The target was a bacterial DUF427 domain-containing protein.

Target sequence: MESVWDYPRPPRVEPVRKRVTIVHAGQTIVDSDRCLRVLETSHPPVYYVPRDDIAEGVLEPGEGRSYCEFKGVAGYWDLVVGGTRVPQAGWSYERPVPAYAEIEGFVAFYPSRVDECRVGGERVVPQEGDFYGGWITPEITGPFKGGPGTRGW

Starting minibinder: RHYRFSDKELDLVEDMQGAETKEELKKIADDHGFELIFAGDVDDIPAQDDFDPEKMRKEEDDDKESHAVVVKDKKTGKYTGFWMMANANILAQ

Structure prediction before any mutation:
Amino acid sequence: MESVWDYPRPPRVEPVRKRVTIVHAGQTIVDSDRCLRVLETSHPPVYYVPRDDIAEGVLEPGEGRSYCEFKGVAGYWDLVVGGTRVPQAGWSYERPVPAYAEIEGFVAFYPSRVDECRVGGERVVPQEGDFYGGWITPEITGPFKGGPGTRGW
Amino acid sequence: RHYRFSDKELDLVEDMQGAETKEELKKIADDHGFELIFAGDVDDIPAQDDFDPEKMRKEEDDDKESHAVVVKDKKTGKYTGFWMMANANILAQ
Repeated sequence: MESVWDYPRPPRVEPVRKRVTIVHAGQTIVDSDRCLRVLETSHPPVYYVPRDDIAEGVLEPGEGRSYCEFKGVAGYWDLVVGGTRVPQAGWSYERPVPAYAEIEGFVAFYPSRVDECRVGGERVVPQEGDFYGGWITPEITGPFKGGPGTRGW
Repeated sequence: RHYRFSDKELDLVEDMQGAETKEELKKIADDHGFELIFAGDVDDIPAQDDFDPEKMRKEEDDDKESHAVVVKDKKTGKYTGFWMMANANILAQ
């Protein structure tokens, strides 16, 4: 078992040793053994996918940006698959702070905004809320930031 | 900490993350139409008529690699306070 309260702040970046898949609209859009994950106190891990492991032509620039004090300014991606469009399905840091240069251009996806995410065969449950995109698998224990009353966690 | 700033504020903070000195922060703020009011320890933020630093002080955590920044939009007069992971040189100033 892995408690999110043992994760550091500032966040740690580490390689994912397991196969990561994302399926949407009947199509596998990610199948990667080269992902990174970001571990931050109170959050389930966020998985970052290298651009080469994302299906060609499924990402279009989305609206909006946000600022993370640790990683920098994030931009958003829409997912376009099978005649459907999912606004802001994922985000990336195209000019991250130097300490997080490893994730430059990698795309993180909201598990709540795609049909299915898996890590090493385990089905992902999305982090609660509409802003954070943490991936909960059975070995990850909370409580998790994102729900009501957790703003200062 | 995560922020959903305006595009103007996002352009500002993205450029500020490359700054190595308070002088560079001031110039970047000026270039983006802001006045740099403060950068440093949250406890040292000076009192402003339209800005109460107590919200930022309540947000303080154990992260010693971040510092407080306060800017004022020169056009609107709006104050914006935020945390930023600073270059080591800025923290030493």

All structures and binding outcomes described here were computed rather than measured.

The first design changed E to I at position 14 and F to I at position 82, and the predicted verdict was a badly impaired binder. In helix 1 of the binder, E14 had rested against the target's V73 and R95, while F82, in strand 3, only grazed the target's Y67. The variant could not be placed reliably, so its contacts offered no explanation, and the starting design remained the current lead.

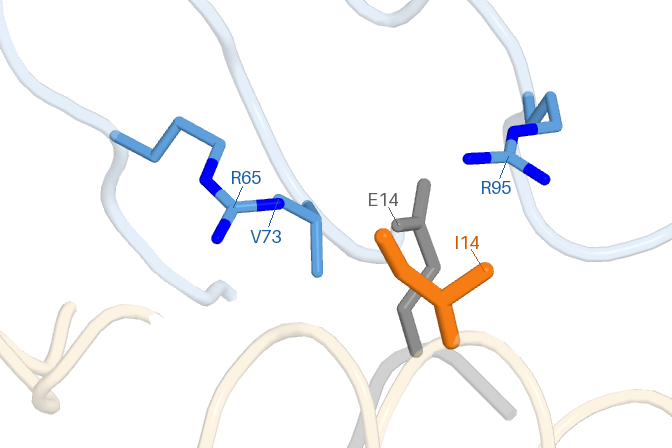
E to I at position 14 beside target R65, V73 and R95, with the old side chain gray, the new one orange and target residues blue. Each close-up shows one of several predicted models, with close polar atoms joined by dashes; the text goes by what most predictions agree on, which may be fewer bonds.

Changing Q to M at position 17 and E to A at position 65 improved predicted engagement. On helix 1, Q17 had touched only the target's V97; methionine also reached Y67, E69 and G72, plausibly because its flexible, nonpolar chain suited that surface. The binder's loop residue 65 gave up a glancing contact with target P10. The pose shifted, costing binder R1 its backbone hydrogen bonds to target E69. Both mutations were kept in the new lead.

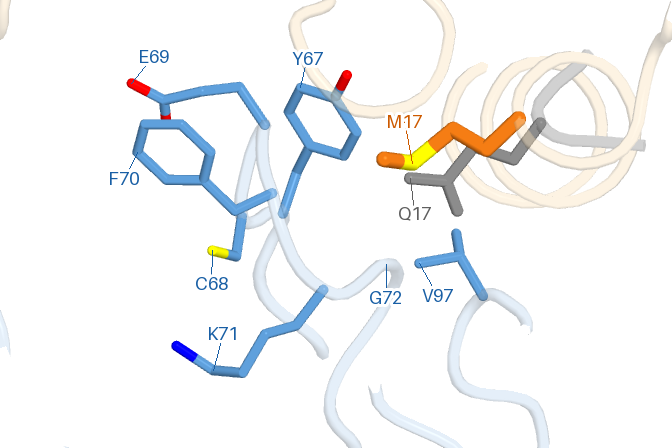
Q to M at position 17, with target Y67, E69, G72 and V97.

With W to K at position 83 and M to Y at position 85, predicted binding stayed put. Both strand 3 residues kept their backbone hydrogen bonds, 83 to the target's Y67 and 85 to its E69, and tyrosine lay against target E69 and F70 as methionine had. Main-chain bonds can survive a change of side chain, which may explain the tolerance. Neither mutation was adopted.

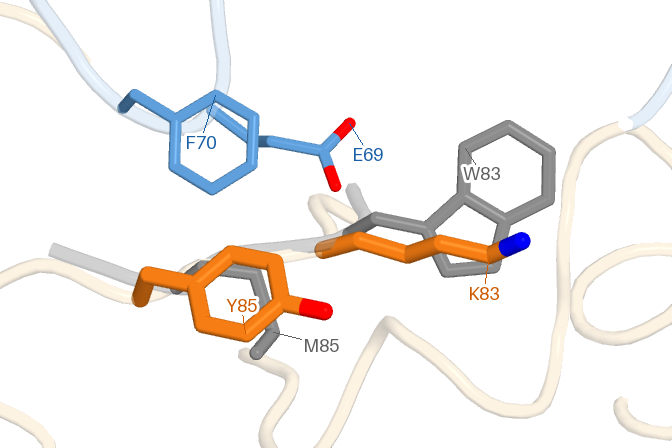
M to Y at position 85 and W to K at position 83, with target E69 and F70.

The design with D to M at position 7 and D to W at position 63 was judged a far poorer binder in the model. Binder D7, on helix 1, had made a salt bridge and a backbone hydrogen bond with target R65, whereas loop residue D63 had no stable contact. No dependable pose emerged. Methionine cannot form that salt bridge, but the bulky tryptophan could also have been responsible.

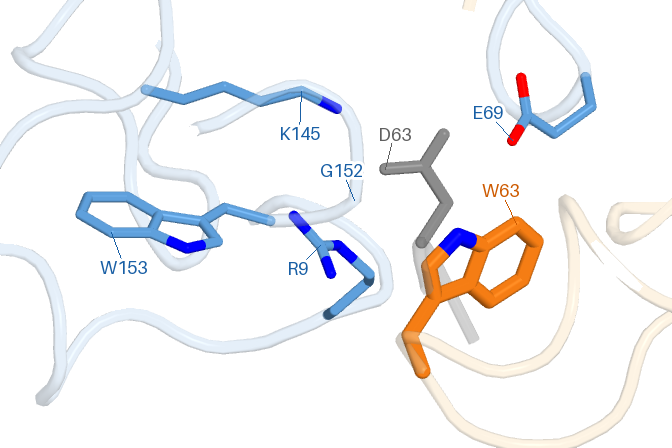
D to W at position 63, laid onto the earlier pose, with target R9, E69, K145, G152 and W153.

Next came S to T at position 66 and W to F at position 83, and computed engagement rose above the current lead's. The binder's residue 66, in strand 2, made no lasting contact either way, and F83 preserved the backbone bond to target Y67. The gains lay elsewhere, in backbone hydrogen bonds from binder K58 and D61 to target R151 and K145, so the benefit may have been indirect. Both mutations were carried forward.

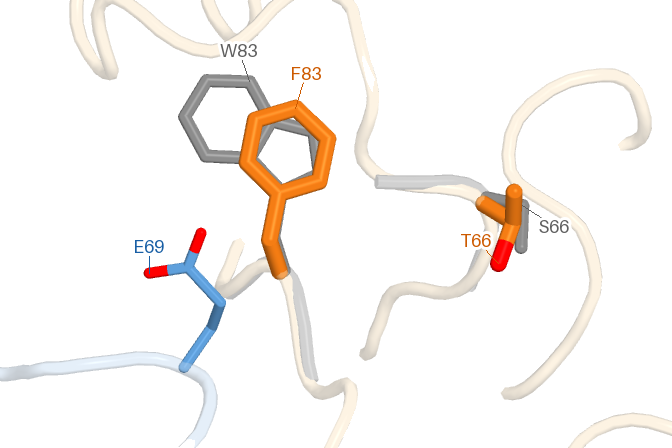
W to F at position 83 and S to T at position 66, near target E69.

With E to I at position 9 and V to A at position 13, both in helix 1, predicted binding went down. Binder residue 9 had no steady partner before or after, and alanine still met the target's Y67 as valine had. The pose moved, bringing binder Y3 onto target Y67 but breaking the hydrogen bonds from binder K58 and D61 to target R151, Y132 and K145. The lead stood.

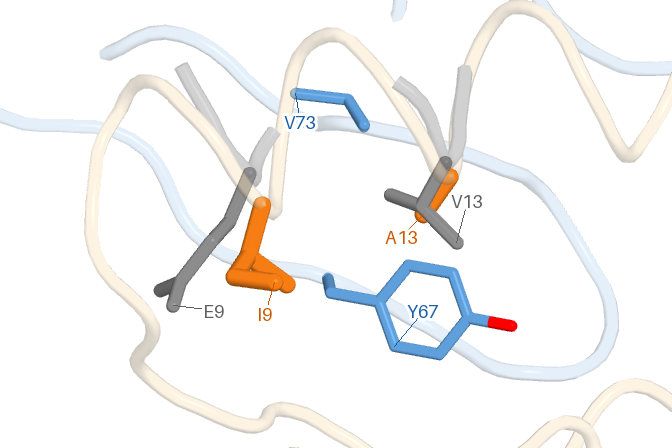
V to A at position 13 and E to I at position 9, with target Y67 and V73.

For V to E at position 13 with K to L at position 64, the computed verdict was severe impairment. Binder V13 had sat against the target's Y67, and loop residue K64 had only brushed target R9 and G152. The variant found no trustworthy pose. Pressing a carboxylate against an aromatic ring is probably costly, though the leucine's share was unknown.

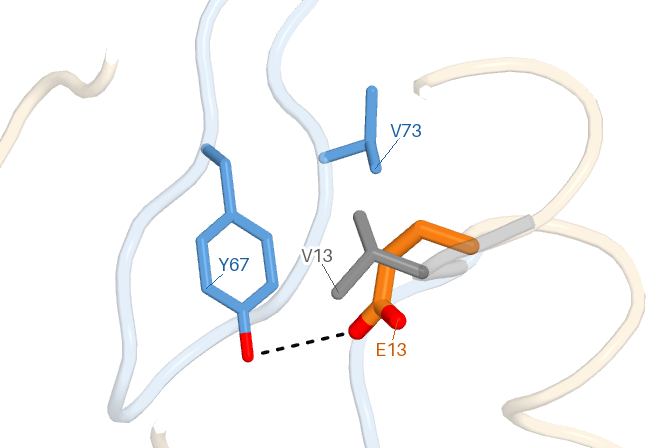
V to E at position 13, with target Y67 and V73.

Changing E to Q at position 59 and D to K at position 61 reduced predicted engagement. In helix 3, binder residue 59 skimmed the target's R151 in either form. Loop residue D61 had formed a salt bridge with R151 and hydrogen bonds to target Y132, K145 and G152; lysine kept only a faint touch on G152. Reversing the charge beside basic target residues seemed the likelier cause, and the pair was dropped.

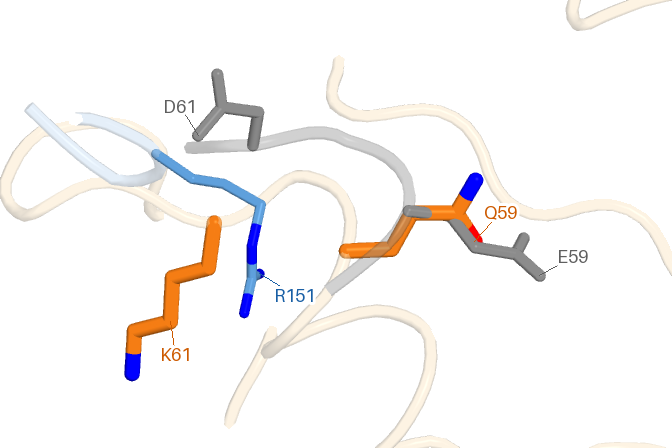
D to K at position 61 and E to Q at position 59 near target R151, with the old binder laid onto the new pose.

When L went to Q at position 10 and M to I at position 85, predicted binding fell sharply. Binder L10 had leaned from helix 1 onto the target's R65, and M85 had paired its backbone with target E69 while covering F70. With no reliable pose, either a polar amide at 10 or a branched chain at 85 could have been at fault.

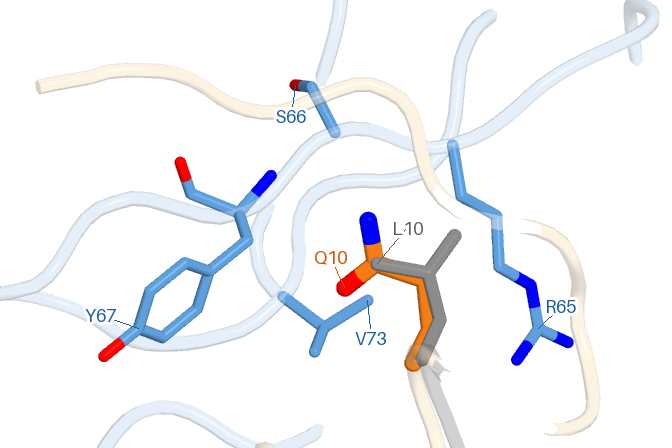
L to Q at position 10, with target R65, S66, Y67 and V73.

The design combining V to A at position 13 with H to I at position 67 came out as an improved binder in the prediction. A13 still touched the target's Y67, while the binder's own residue 67, in strand 2, made no steady contact before or after. The pose shifted: binder R1 gained a salt bridge to target E69 and a backbone bond to Y132, and binder Y3 settled on Y67, although K58 and D61 lost hydrogen bonds. The same alanine had fared worse alongside I9, so its partner mattered, perhaps by influencing the binder's fold. This became the current lead.

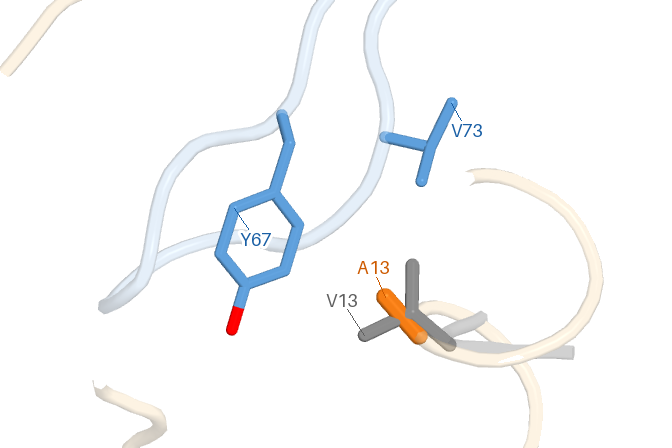
V to A at position 13, with target Y67 and V73.

Changing D to L at position 7 and M to L at position 85 greatly reduced modelled engagement. L7 hardly reached the target's R65, losing the salt bridge and hydrogen bond, although binder E14 picked up a bridge to that arginine. L85 kept its hold on target E69 and F70 but no longer reached Y100. Either loss could have mattered, and neither mutation was kept.

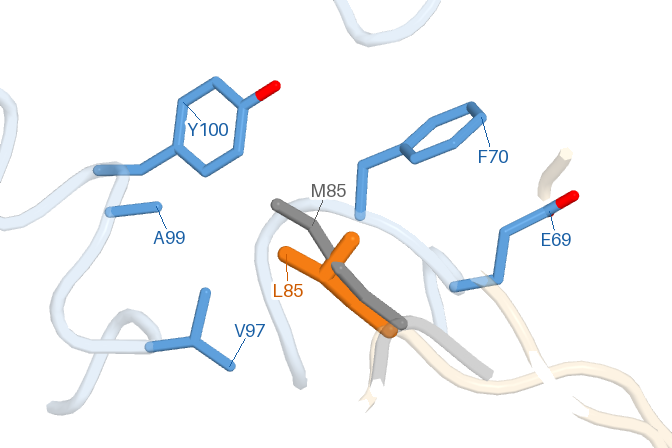
M to L at position 85, with target E69, F70 and Y100.

With L to M at position 10 and F to W at position 82, predicted binding dropped steeply. M10 met the same target residues as leucine, R65, S66, Y67 and V73, and W82 lay on Y67 as phenylalanine had. Some hydrogen bonds rearranged near the binder's N-terminus, and binder E14 left target R95, but the contacts did not account for so large a fall.

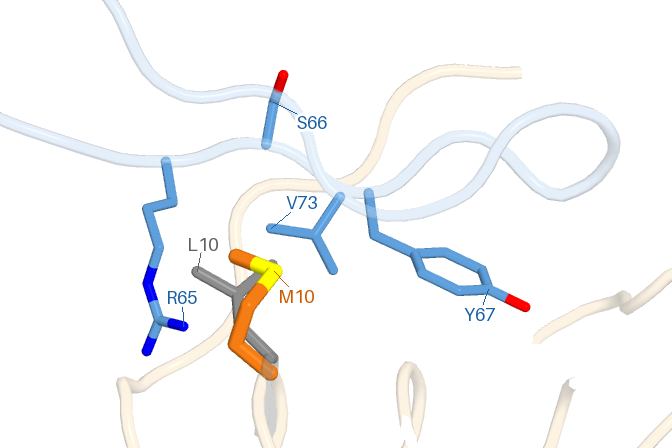
L to M at position 10, with target R65, S66, Y67 and V73.

For E to Q at position 59 with F to E at position 83, the predicted verdict was a much weaker binder. In the current lead, binder E59 formed a salt bridge with target R151, which glutamine lost. E83 retained the backbone bond to target Y67 but put a negative charge beside target E69, where phenylalanine had packed. Since the lysine variant had been tolerated earlier, repulsion seemed more plausible than loss of the ring, though the broken bridge may have contributed.

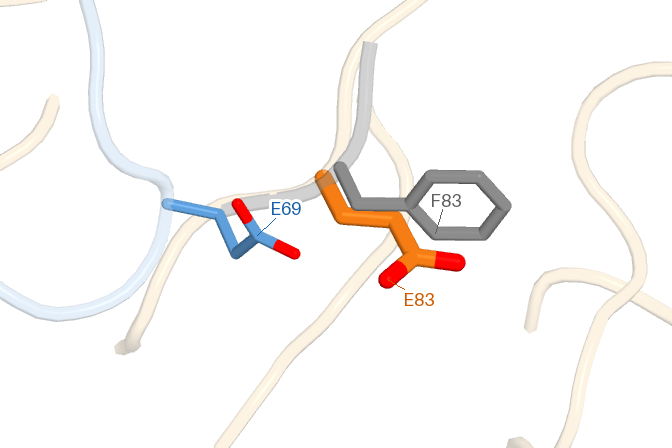
F to E at position 83, beside target E69.

Changing E to N at position 14 and D to E at position 61 left computed engagement far below the current lead's. The shorter N14 kept the target's V73 but lost R95. E61 retained aspartate's salt bridge to target R9 and added one to K145, yet now sat near target E40 as well as E69. The extra bridge may have been outweighed by repulsion or by the loss at 14, and the lead was unchanged.

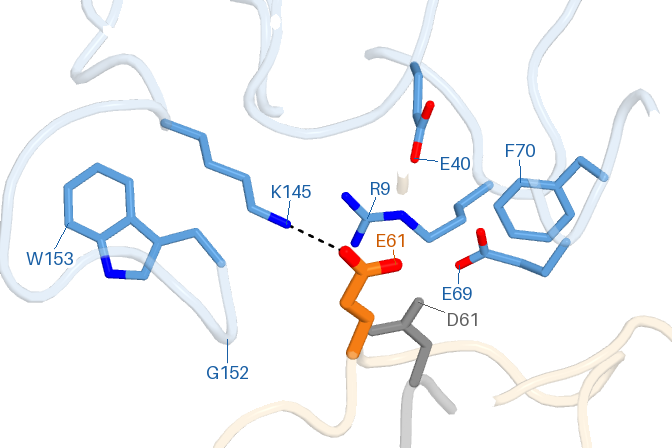
D to E at position 61, with target R9, E40, E69 and K145.

With L to A at position 10 and M to D at position 17, predicted binding went down heavily. A10 still reached the target's R65 and V73 but lost S66 and Y67. D17 hydrogen-bonded to target Y67 and touched V97, giving up methionine's contacts with E69, F70 and G72. Both mutations removed nonpolar surface, which one hydrogen bond probably could not repay.

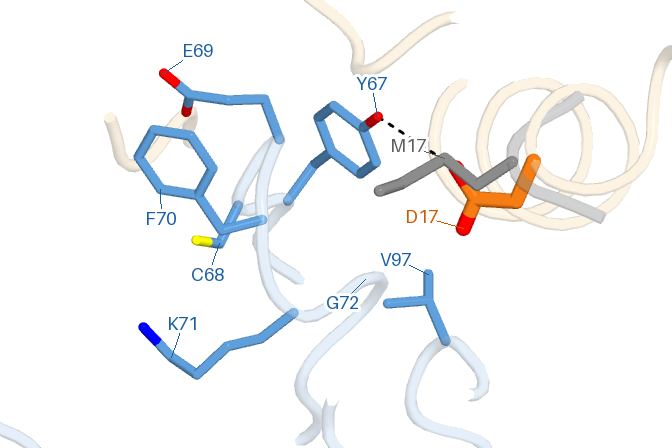
M to D at position 17, with target Y67, E69, F70, G72 and V97.

The best design overall was therefore the tenth, carrying A13, M17, A65, T66, I67 and F83. It had a confidently modelled interface and was predicted to bind far better than the start.

Final sequence: RHYRFSDKELDLAEDMMGAETKEELKKIADDHGFELIFAGDVDDIPAQDDFDPEKMRKEEDDDKATIAVVVKDKKTGKYTGFFMMANANILAQ

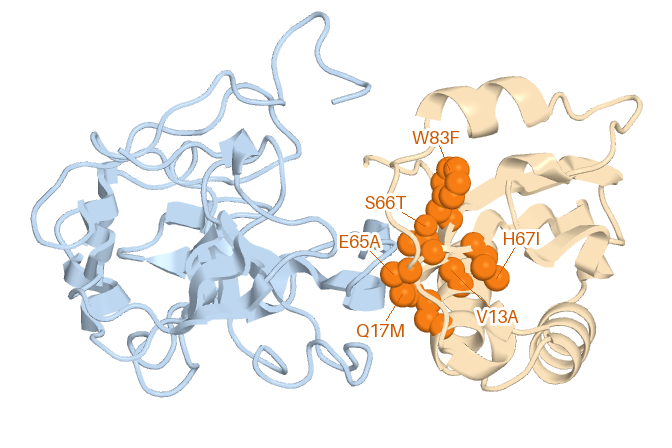
The final complex, with the target pale blue, the binder pale orange and side chains that differ from the start as orange spheres.

The predictions favored a binder that covered the target's stretch from R65 to V73, especially Y67, with mostly nonpolar side chains: leucine at binder position 10, a small residue at 13, methionine at 17, and the rings of Y3, F5 and F82. Binder positions 83 and 85 supplied backbone hydrogen bonds to target Y67 and E69, with phenylalanine and methionine in the best design, though lysine and tyrosine were tolerated together.

Around that core, the models favored complementary charges: binder D7 and D11 against target R65, E14 and D15 by R95, E59 against R151, D61 against R9, and R1 against E69. They disfavored designs that placed acids at binder positions 13, 17 or 83, removed the charge at 7, reversed it at 61, or replaced L10 or E14. Because mutations always came in pairs, each of these single-position preferences remained an inference.